A leucine projecting from a short loop marked the centre of the binding site on the target, a Roadblock/LAMTOR2 domain-containing protein from Caldivirga. Aromatic side chains from all three helices of the starting 70-residue minibinder gathered around it. All structures and binding outcomes were computed with a model, not measured.

Target sequence: MKQGKGLVNGLNDLLESYLRDMEGDVVSVVVSDINGLPIAYKTVINLDINSLSALCALTINHMRKISGETKLGDVEYAIVSYSGYVLYIEYIYGDLLLMVVANNNANMGLITYVTGKYAEYISNLIKSTKDSN

Starting binder: MSEEEFAKELREAFKKEIEKIKEEYENGDIDLEEAVKKIIEAYKTLFEEFLEEYPDEDVDDFYDIYLLII

In silico complex, binder last:
């Protein structure tokens, strides 16, 4: 059996589950690495995932620079509120980011809580697959 | 060289290219639109090189390996 076979499918299933749990609040969820490579996504709106992933890589780089200069510690998540949407970005595991686009009326407490749970689920999926190899 | 070892080499080259693009952007050598374009081109190259070496595989096979080596 090939190493890691089905891992992306498991990731896609988790993202589909996430959108169901967040129905009405979240319109897109993306897993990418911090270098701008989009890995998996689910979206109910027309969104340029490639550009979003690349832009987030540049943004995260800048936020890390601020953290280093101010000694505030590591960046854990970011929230950007636009007039129509909220962009929520959270680290998952290693170089992986979980990025969420939500309606601007969404419950941010719910978003941060549920997104944190799914970051943990994704991390566990990857770790358990690595441990079986 | 194993498939995993090859993917690791491709990832390291990709990371180096992204670091270069980030530096060019932060230094003002390229604007935001150009930086985004270059990042997209960099990971497309990553896919192209992997699939050239393993032509019977697909993008999901690449992502499976990529997630294992991060």
């Amino acid at each position: 059996m090939k190493q890691g076979k089905g891992l992306v499918n498991g990731l896609n299933d988790l993202l589909e589950s996430y959108l169901r749990d967040m129905e009405g609040d979240v319109v897109s969820v993306v897993v990418s690495d911090i270098n701008g490579l989009p890995i998996a996504y689910k979206t109910v709106i027309n969104l340029d995932i490639n550009s979003l992933s690349a832009l987030c890589a540049l943004t995260i780089n800048h936020m890390r620079k601020i953290s280093g200069e101010t000694k505030l510690g590591d960046v854990e998540y970011a929230i950007v509120s636009y007039s129509g949407y909220v962009l929520y970005i959270e680290y998952i595991y290693g170089d992986l980011l979980l990025m969420v686009v939500a309606n601007n009326n969404a419950n941010m407490g719910l978003i941060t809580y549920v997104t944190g749970k799914y970051a943990e689920y994704i991390s566990n999926l990857i770790k358990s697959t690595k441990d079986s190899n | 060289m194993s498939e995993e070892e090859f993917a690791k080499e491709l990832r390291e080259a990709f990371k180096k290219e992204i670091e270069k693009i980030k530096e060019e952007y932060e230094n003002g050598d390229i604007d935001l639109e150009e930086a985004v374009k270059k990042i997209i081109e960099a990971y497309k190259t990553l896919f192209e090189e992997f699939l050239e070496e393993y032509p019977d595989e697909d993008v999901d096979d690449f992502y499976d390996i990529y997630l294992l080596i991060i």

Besides surrounding target Leu37, the binder laid helices 1 and 2 against the target helix bearing Ala54 and Leu58, while helix 3 reached both ends of the target chain. Each step edited the best binder so far, termed the reference.

The first step, Y66R, replaced a helix 3 tyrosine that hydrogen-bonded to target Asp33 and rested against Leu37 and Ile39. The design ranked far lower. It could not be placed confidently on the target, so its contacts were unknown; arginine may have been a poor substitute for a ring on this largely nonpolar patch.

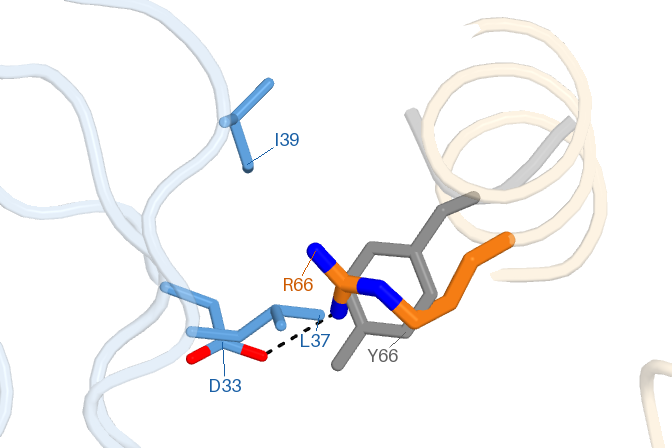
Y66R beside target Asp33, Leu37 and Ile39, with the old side chain gray, the new one orange and target residues blue. In every panel, a dashed line is a polar contact in that particular model; the text counts only contacts that most of the models share.

L68M altered a helix 3 leucine touching target Gln3, Gly4, Leu7, Thr129 and Lys130. It was predicted to stabilize the complex and entered the reference. Methionine kept the backbone hydrogen bond to target Lys130 and traded Gln3 for Asn133, perhaps because its flexible chain fitted between the target's termini.

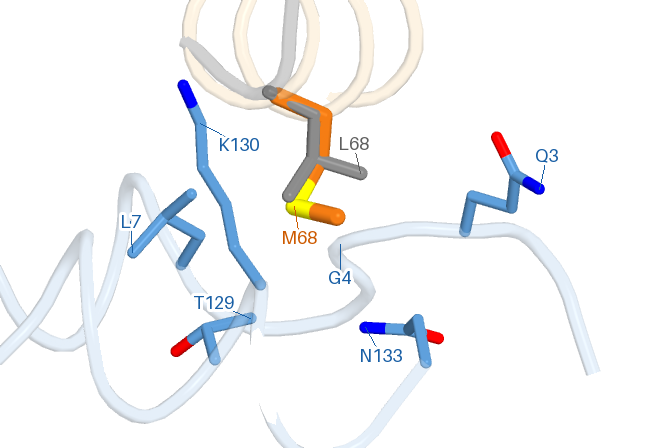
L68M among target Gly4, Leu7, Thr129, Lys130 and Asn133.

In E17R+I18V+E57W+Y63L, binder Glu17 had no steady partner, Ile18 touched target Asn35, Glu57 formed a salt bridge with target Lys2, and Tyr63 covered target Val8 and Leu37 through Ile39. Superior by the score, this design became the reference. Arg17 remained free, Val18 and Trp57 lay against the same partners, and Leu63 touched only target Ile39. Binder Lys22 gained a hydrogen bond to target Asn35, hinting at better seating, though no single edit could be credited.

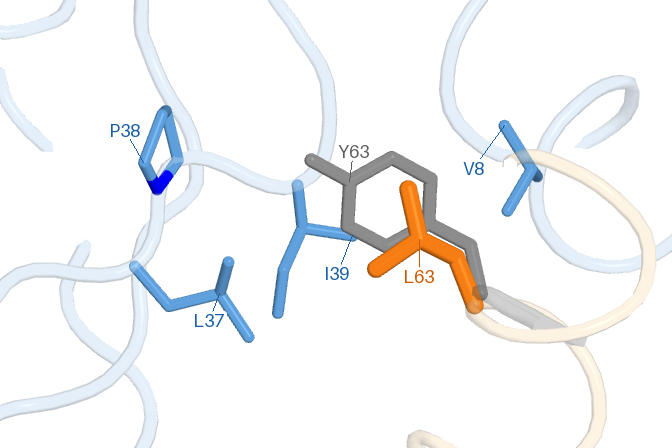
Y63L with target Val8, Leu37, Pro38 and Ile39.

K22L+Y43H+D61E+I70W changed residues contacting, respectively, target Asn35 and Asn61; Gly36 through Pro38 and Asn50; Lys2; and Tyr93 and Leu96. By the model, binding became far less likely. Trp70 reached target Asp33 and Asp95, but Leu22 lost the hydrogen bond to target Asn35, His43 left target Pro38 and Asn50, and Glu61 made no salt bridge. Together these losses probably outweighed the new packing.

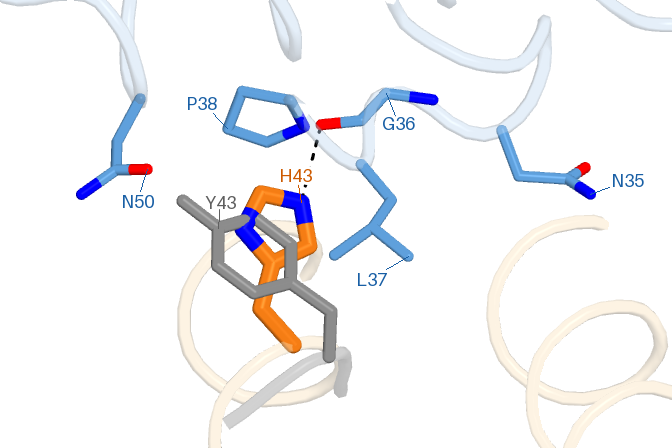
Y43H near target Gly36, Leu37, Pro38 and Asn50.

Next came Y25F+D61Y+Y66W+L67M, at positions facing target Leu58, Lys2, Asp33 and the nonpolar patch around Leu7, in that order. A large destabilization was predicted. Phe25 only grazed its partner, Tyr61 replaced a salt bridge with packing, Trp66 lacked the hydrogen bond to target Asp33, and Met67 exchanged target Leu11 for Ile126. The lost polar pairings were a plausible cause.

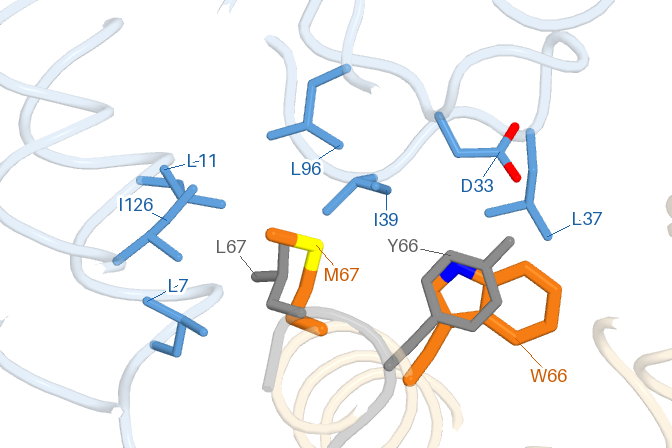
Y66W+L67M with target Leu7, Leu11, Asp33, Leu37 and Ile126.

E33K reversed the charge of a helix 2 residue with no lasting target contact. The ranking was essentially unchanged. Lysine found no partner either, as expected outside the interface.

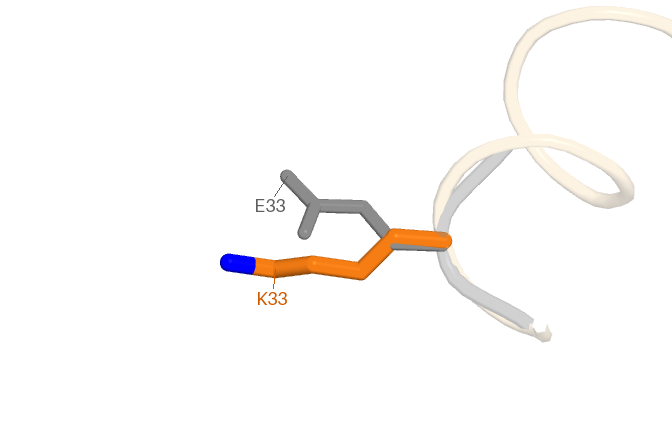
E33K, with no target residue near enough to draw.

E24Q neutralized a helix 1 glutamate that also lay clear of the target. The model judged binding about equally likely. Glutamine stayed unengaged, suggesting that this charge mattered little.

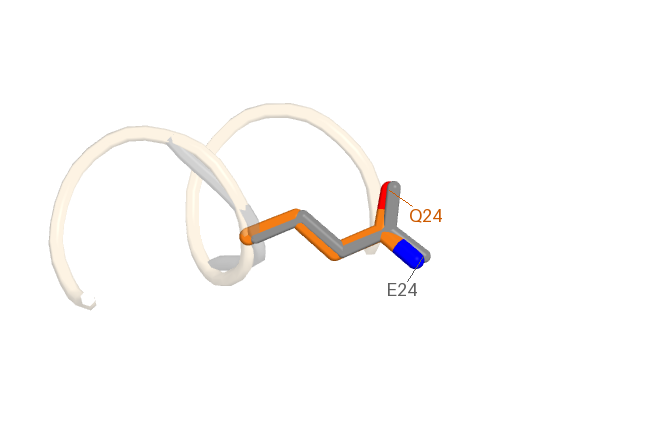
E24Q, with no target residue within drawing range.

In R11Y+K22F+Y43K+E52K, binder Arg11 had paired with target Asp95, Lys22 and Tyr43 had hydrogen-bonded to target Asn35 and Asn50, and Glu52 had been free. The design ranked about level with the reference, which was retained. Tyr11 bonded to target Asp33 and Asn35, Phe22 lay on target Ala57, Leu58 and Asn61, Lys43 kept target Leu37, Pro38 and Asn50, and Lys52 stayed free. Gains and losses may have cancelled.

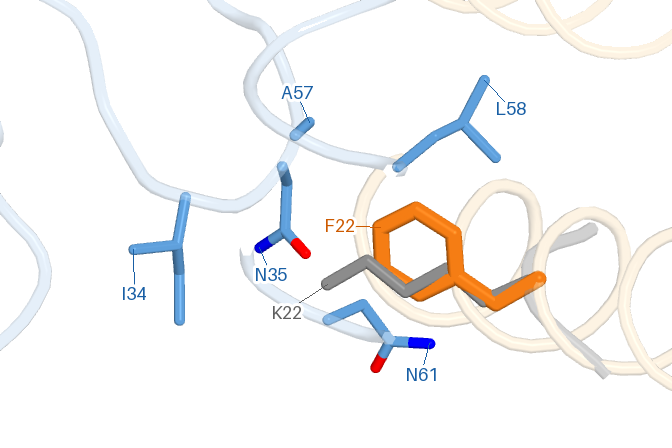
K22F near target Asn35, Ala57, Leu58 and Asn61.

R11K+K15H+V36I+D64Y altered two helix 1 residues near target Asp95, a helix 2 valine on target Ser51, Ala54 and Leu55, and an aspartate hydrogen-bonded to the target backbone from Gly6 to Val8. The result was inferior by the score. Lys11 kept the salt bridge and His15 bonded to target Asp33, but Ile36 lost target Leu55, and Tyr64 bonded instead to target Gln3 and Asn133. Carboxylates suit the exposed amides at a helix's start, so removing this one was probably costly.

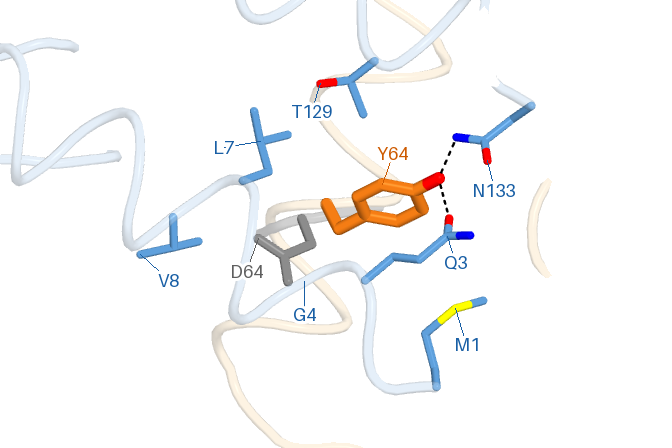
D64Y among target Gln3, Gly4, Leu7, Val8 and Asn133.

R11Y+L32V+I39M+Y43V changed the arginine paired with target Asp95, along with helix 2 residues on target Leu55, on Ala54 and Leu58, and on the Leu37 loop and Asn50. The design ranked higher, and all four edits were carried forward. Tyr11 hydrogen-bonded to target Asp33 and Asn35 and leaned on Leu37. Binder Val32 made only glancing contact, Met39 kept its partners, and Val43 held target Leu37 and Pro38. Closer engagement of the loop may have helped, although R11Y had brought no net gain in different company.

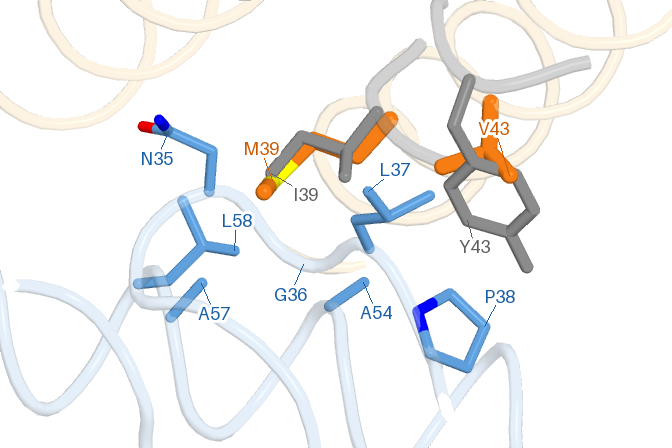
I39M+Y43V against target Leu37, Pro38, Ala54 and Leu58.

K22H+E26T+D60Y+L63F replaced helix 1 residues hydrogen-bonded to target Ile34, Asn35 and His62, and helix 3 residues on target Val8, Leu37 and Ile39. The edits were predicted to destabilize the complex greatly. Tyr60 and Phe63 broadened their contacts, but His22 and Thr26 lost those hydrogen bonds, which added aromatic surface apparently could not offset.

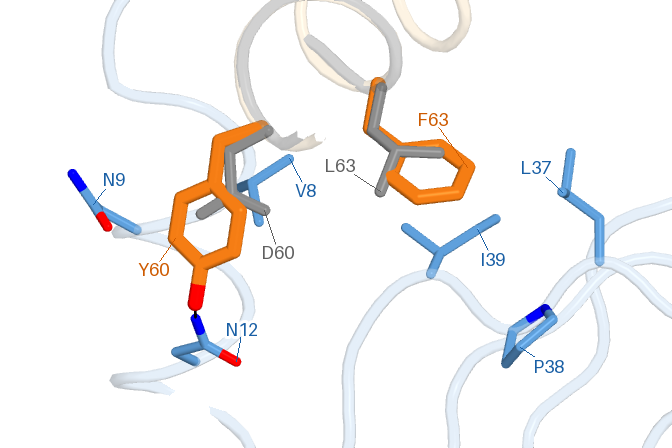
D60Y+L63F with target Val8, Asn9, Asn12, Leu37 and Ile39.

M68L restored the original leucine where methionine now touched target Gly4, Thr129, Lys130 and Asn133. The two were comparable by the score, and methionine stayed. Leucine contacted target Leu7, Thr129 and Lys130. The contacts did not explain why methionine's earlier advantage had faded.

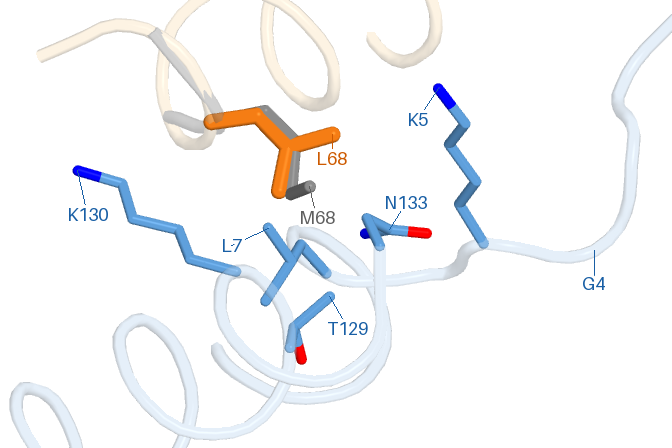
M68L beside target Gly4, Leu7, Thr129, Lys130 and Asn133.

E26R+V43T+L63M+I70S involved the glutamate at target His62 and Lys65, two residues flanking target Leu37, and the terminal isoleucine on target Leu96. This design ranked lower. Met63 added target Val8, but Arg26 put a positive charge near target Lys65, Thr43 scarcely reached the loop, and Ser70 left target Leu96. Repulsion and lost nonpolar contact could both have contributed.

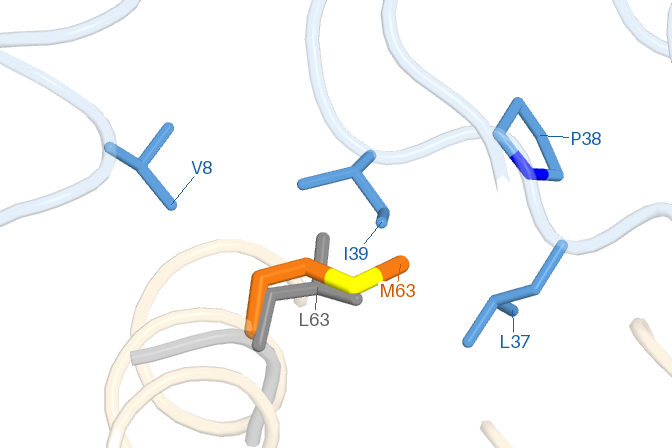
L63M with target Val8, Leu37, Pro38 and Ile39.

Before D60H+L63I+I69Q+I70E, binder Asp60 touched target Val8, Leu63 target Leu37 and Ile39, and Ile70 target Leu96, while Ile69 had no steady partner. Predicted stability hardly moved, and the reference stood. The new residues preserved those contacts, and Gln69 brushed target Lys130. Glu70 gained a hydrogen bond to the backbone of target Asp95, possibly offset by their like charges.

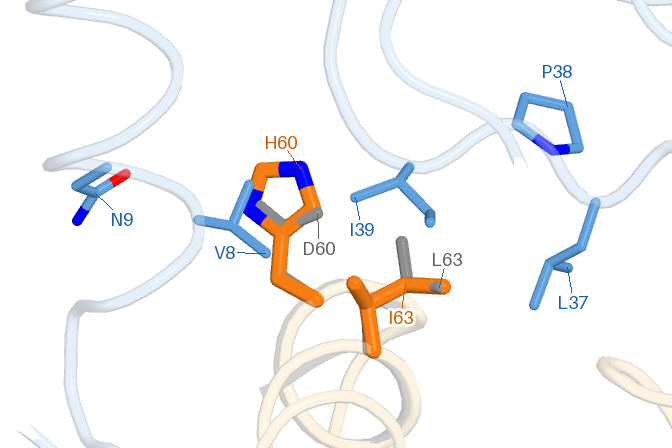
D60H+L63I near target Val8, Leu37 and Ile39.

E26D+A35L+I40D+D56E changed the glutamate at target His62, an alanine skimming target Leu58, an isoleucine on target Asn50 and an unengaged loop residue. The design was far inferior by the score. Asp26 formed a salt bridge with target Lys65, Leu35 and Asp40 engaged the same partners, and Glu56 stayed free. These contacts did not explain the fall, but binder Lys22 lost its hold on target Ile34, Asn35 and Asn61, suggesting an indirect disturbance.

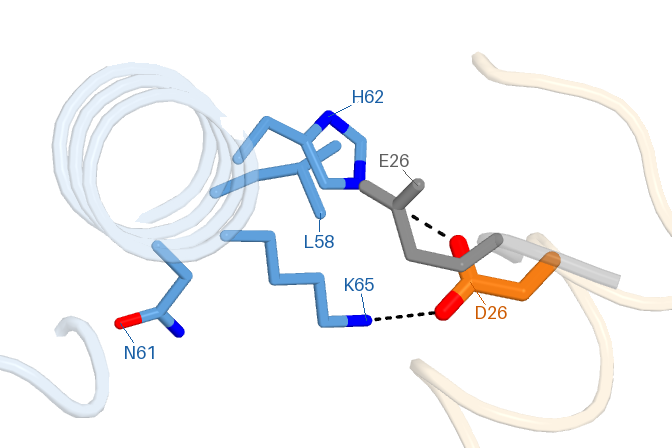
E26D beside target His62 and Lys65.

A35W+W57S+L63S+D64Q affected residues facing target Leu58, Lys2, the Leu37 loop and the Gly6 to Val8 backbone, respectively. The model found binding much less likely. Trp35 settled on target Ala57 and Leu58, but Ser57 barely reached target Lys2, Ser63 lost target Leu37, and Gln64 missed target Gly6. Several helix 1 hydrogen bonds also vanished, perhaps displaced by the bulky Trp35.

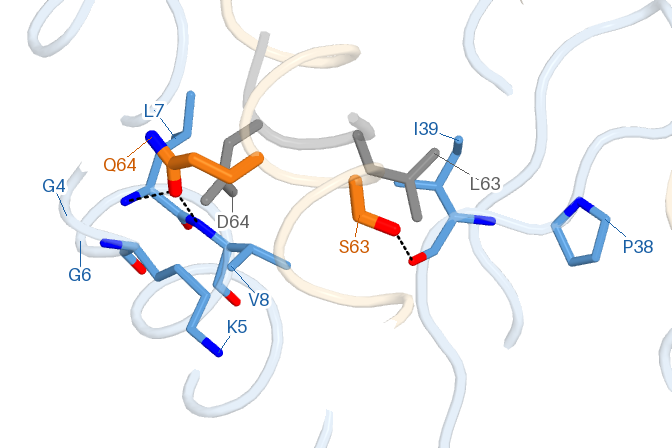
L63S+D64Q with target Gly6, Leu7, Val8 and Ile39.

K22E+E26K+V32I+D61W swapped the helix 1 charges facing target Asn35 and His62, enlarged a valine near target Leu55, and replaced the aspartate paired with target Lys2. Destabilization was predicted. Ile32 packed more closely, but Glu22 kept only target Asn61, Lys26 sat near the like-charged target Lys65, and Trp61 could form no salt bridge. Poorer charge matching was a likely reason.

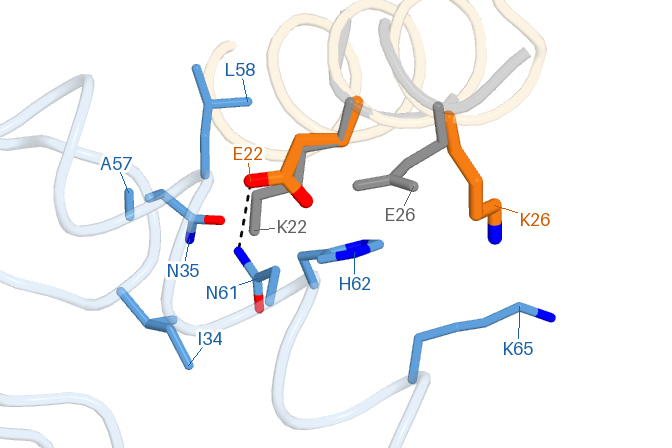
K22E+E26K near target Asn35, Asn61, His62 and Lys65.

Y11G+F14Q+K22S+I40Y replaced three helix 1 residues contacting the target loop from Asp33 to Leu37, plus the isoleucine on target Asn50. It ranked far lower. Gly11 and Ser22 hardly met the target, Gln14 lost target Leu37, and Tyr40 found no new partner. Stripping side chains from around the loop probably accounted for much of the drop.

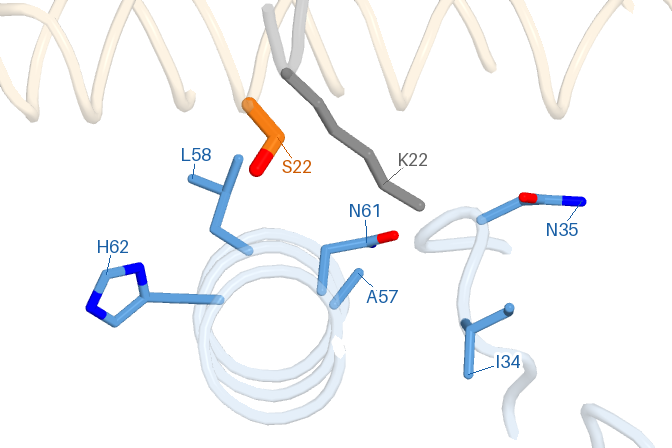
K22S with target Ile34, Asn35, Leu58, Asn61 and His62.

V36M+I40N+D64E+L67P changed helix 2 residues lying along target Asn50 to Leu55, the backbone-binding aspartate, and a leucine on target Leu7, Ile39 and Leu96. By the model, this design was less likely to bind. Met36 lost target Ala54, Asn40 bonded to target Ser51, and Glu64 kept the backbone hydrogen bonds. Pro67 left target Ile39 and Leu96 and, lacking an amide hydrogen, may have distorted helix 3.

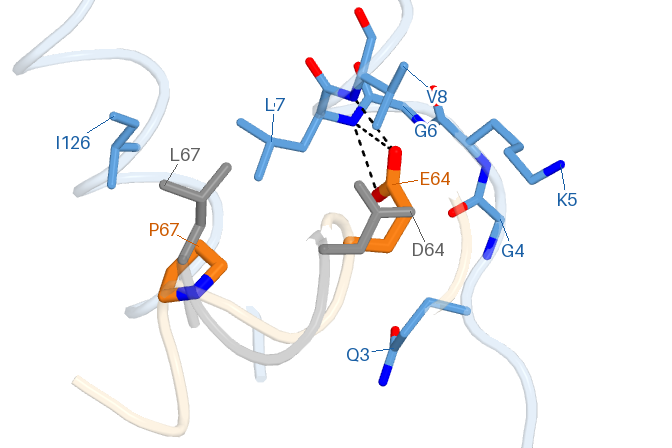
D64E+L67P among target Gly6, Leu7, Val8 and Ile126.

The best design was therefore that of the tenth step, carrying R11Y+E17R+I18V+L32V+I39M+Y43V+E57W+Y63L+L68M. It ranked far higher than the start, and its interface was predicted with confidence.

Final binder: MSEEEFAKELYEAFKKRVEKIKEEYENGDIDVEEAVKKMIEAVKTLFEEFLEEYPDWDVDDFLDIYLMII

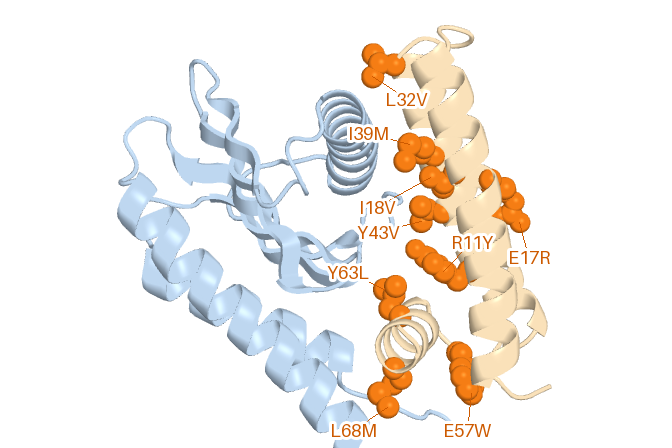
The final complex, with the target pale blue, the binder pale orange and side chains that differ from the start as orange spheres.

Overall, the predictions favored a nonpolar collar around target Leu37, formed by binder Phe14, Val43, Phe47 and leucine or isoleucine at 63, with Tyr11 and Tyr66 adding hydrogen bonds to target Asp33. Binder Tyr25, Val36 and Met39 covered the target's Leu58 helix, while Leu67 and methionine or leucine at 68 packed near its termini. The favored polar groups were Lys22 toward target Asn35, Glu26 toward target His62 and Lys65, Asp61 toward target Lys2, and Asp64 at the start of the target's first helix.

Most of these preferences were inferred from combined edits, and some were flexible: phenylalanine at binder position 22 was tolerated in one setting, and charge changes at the noncontacting positions 24 and 33 mattered little. The predictions most directly disfavored arginine in place of Tyr66. They also argued against a positive charge at 26, proline at 67, and small or polar replacements for the collar around target Leu37.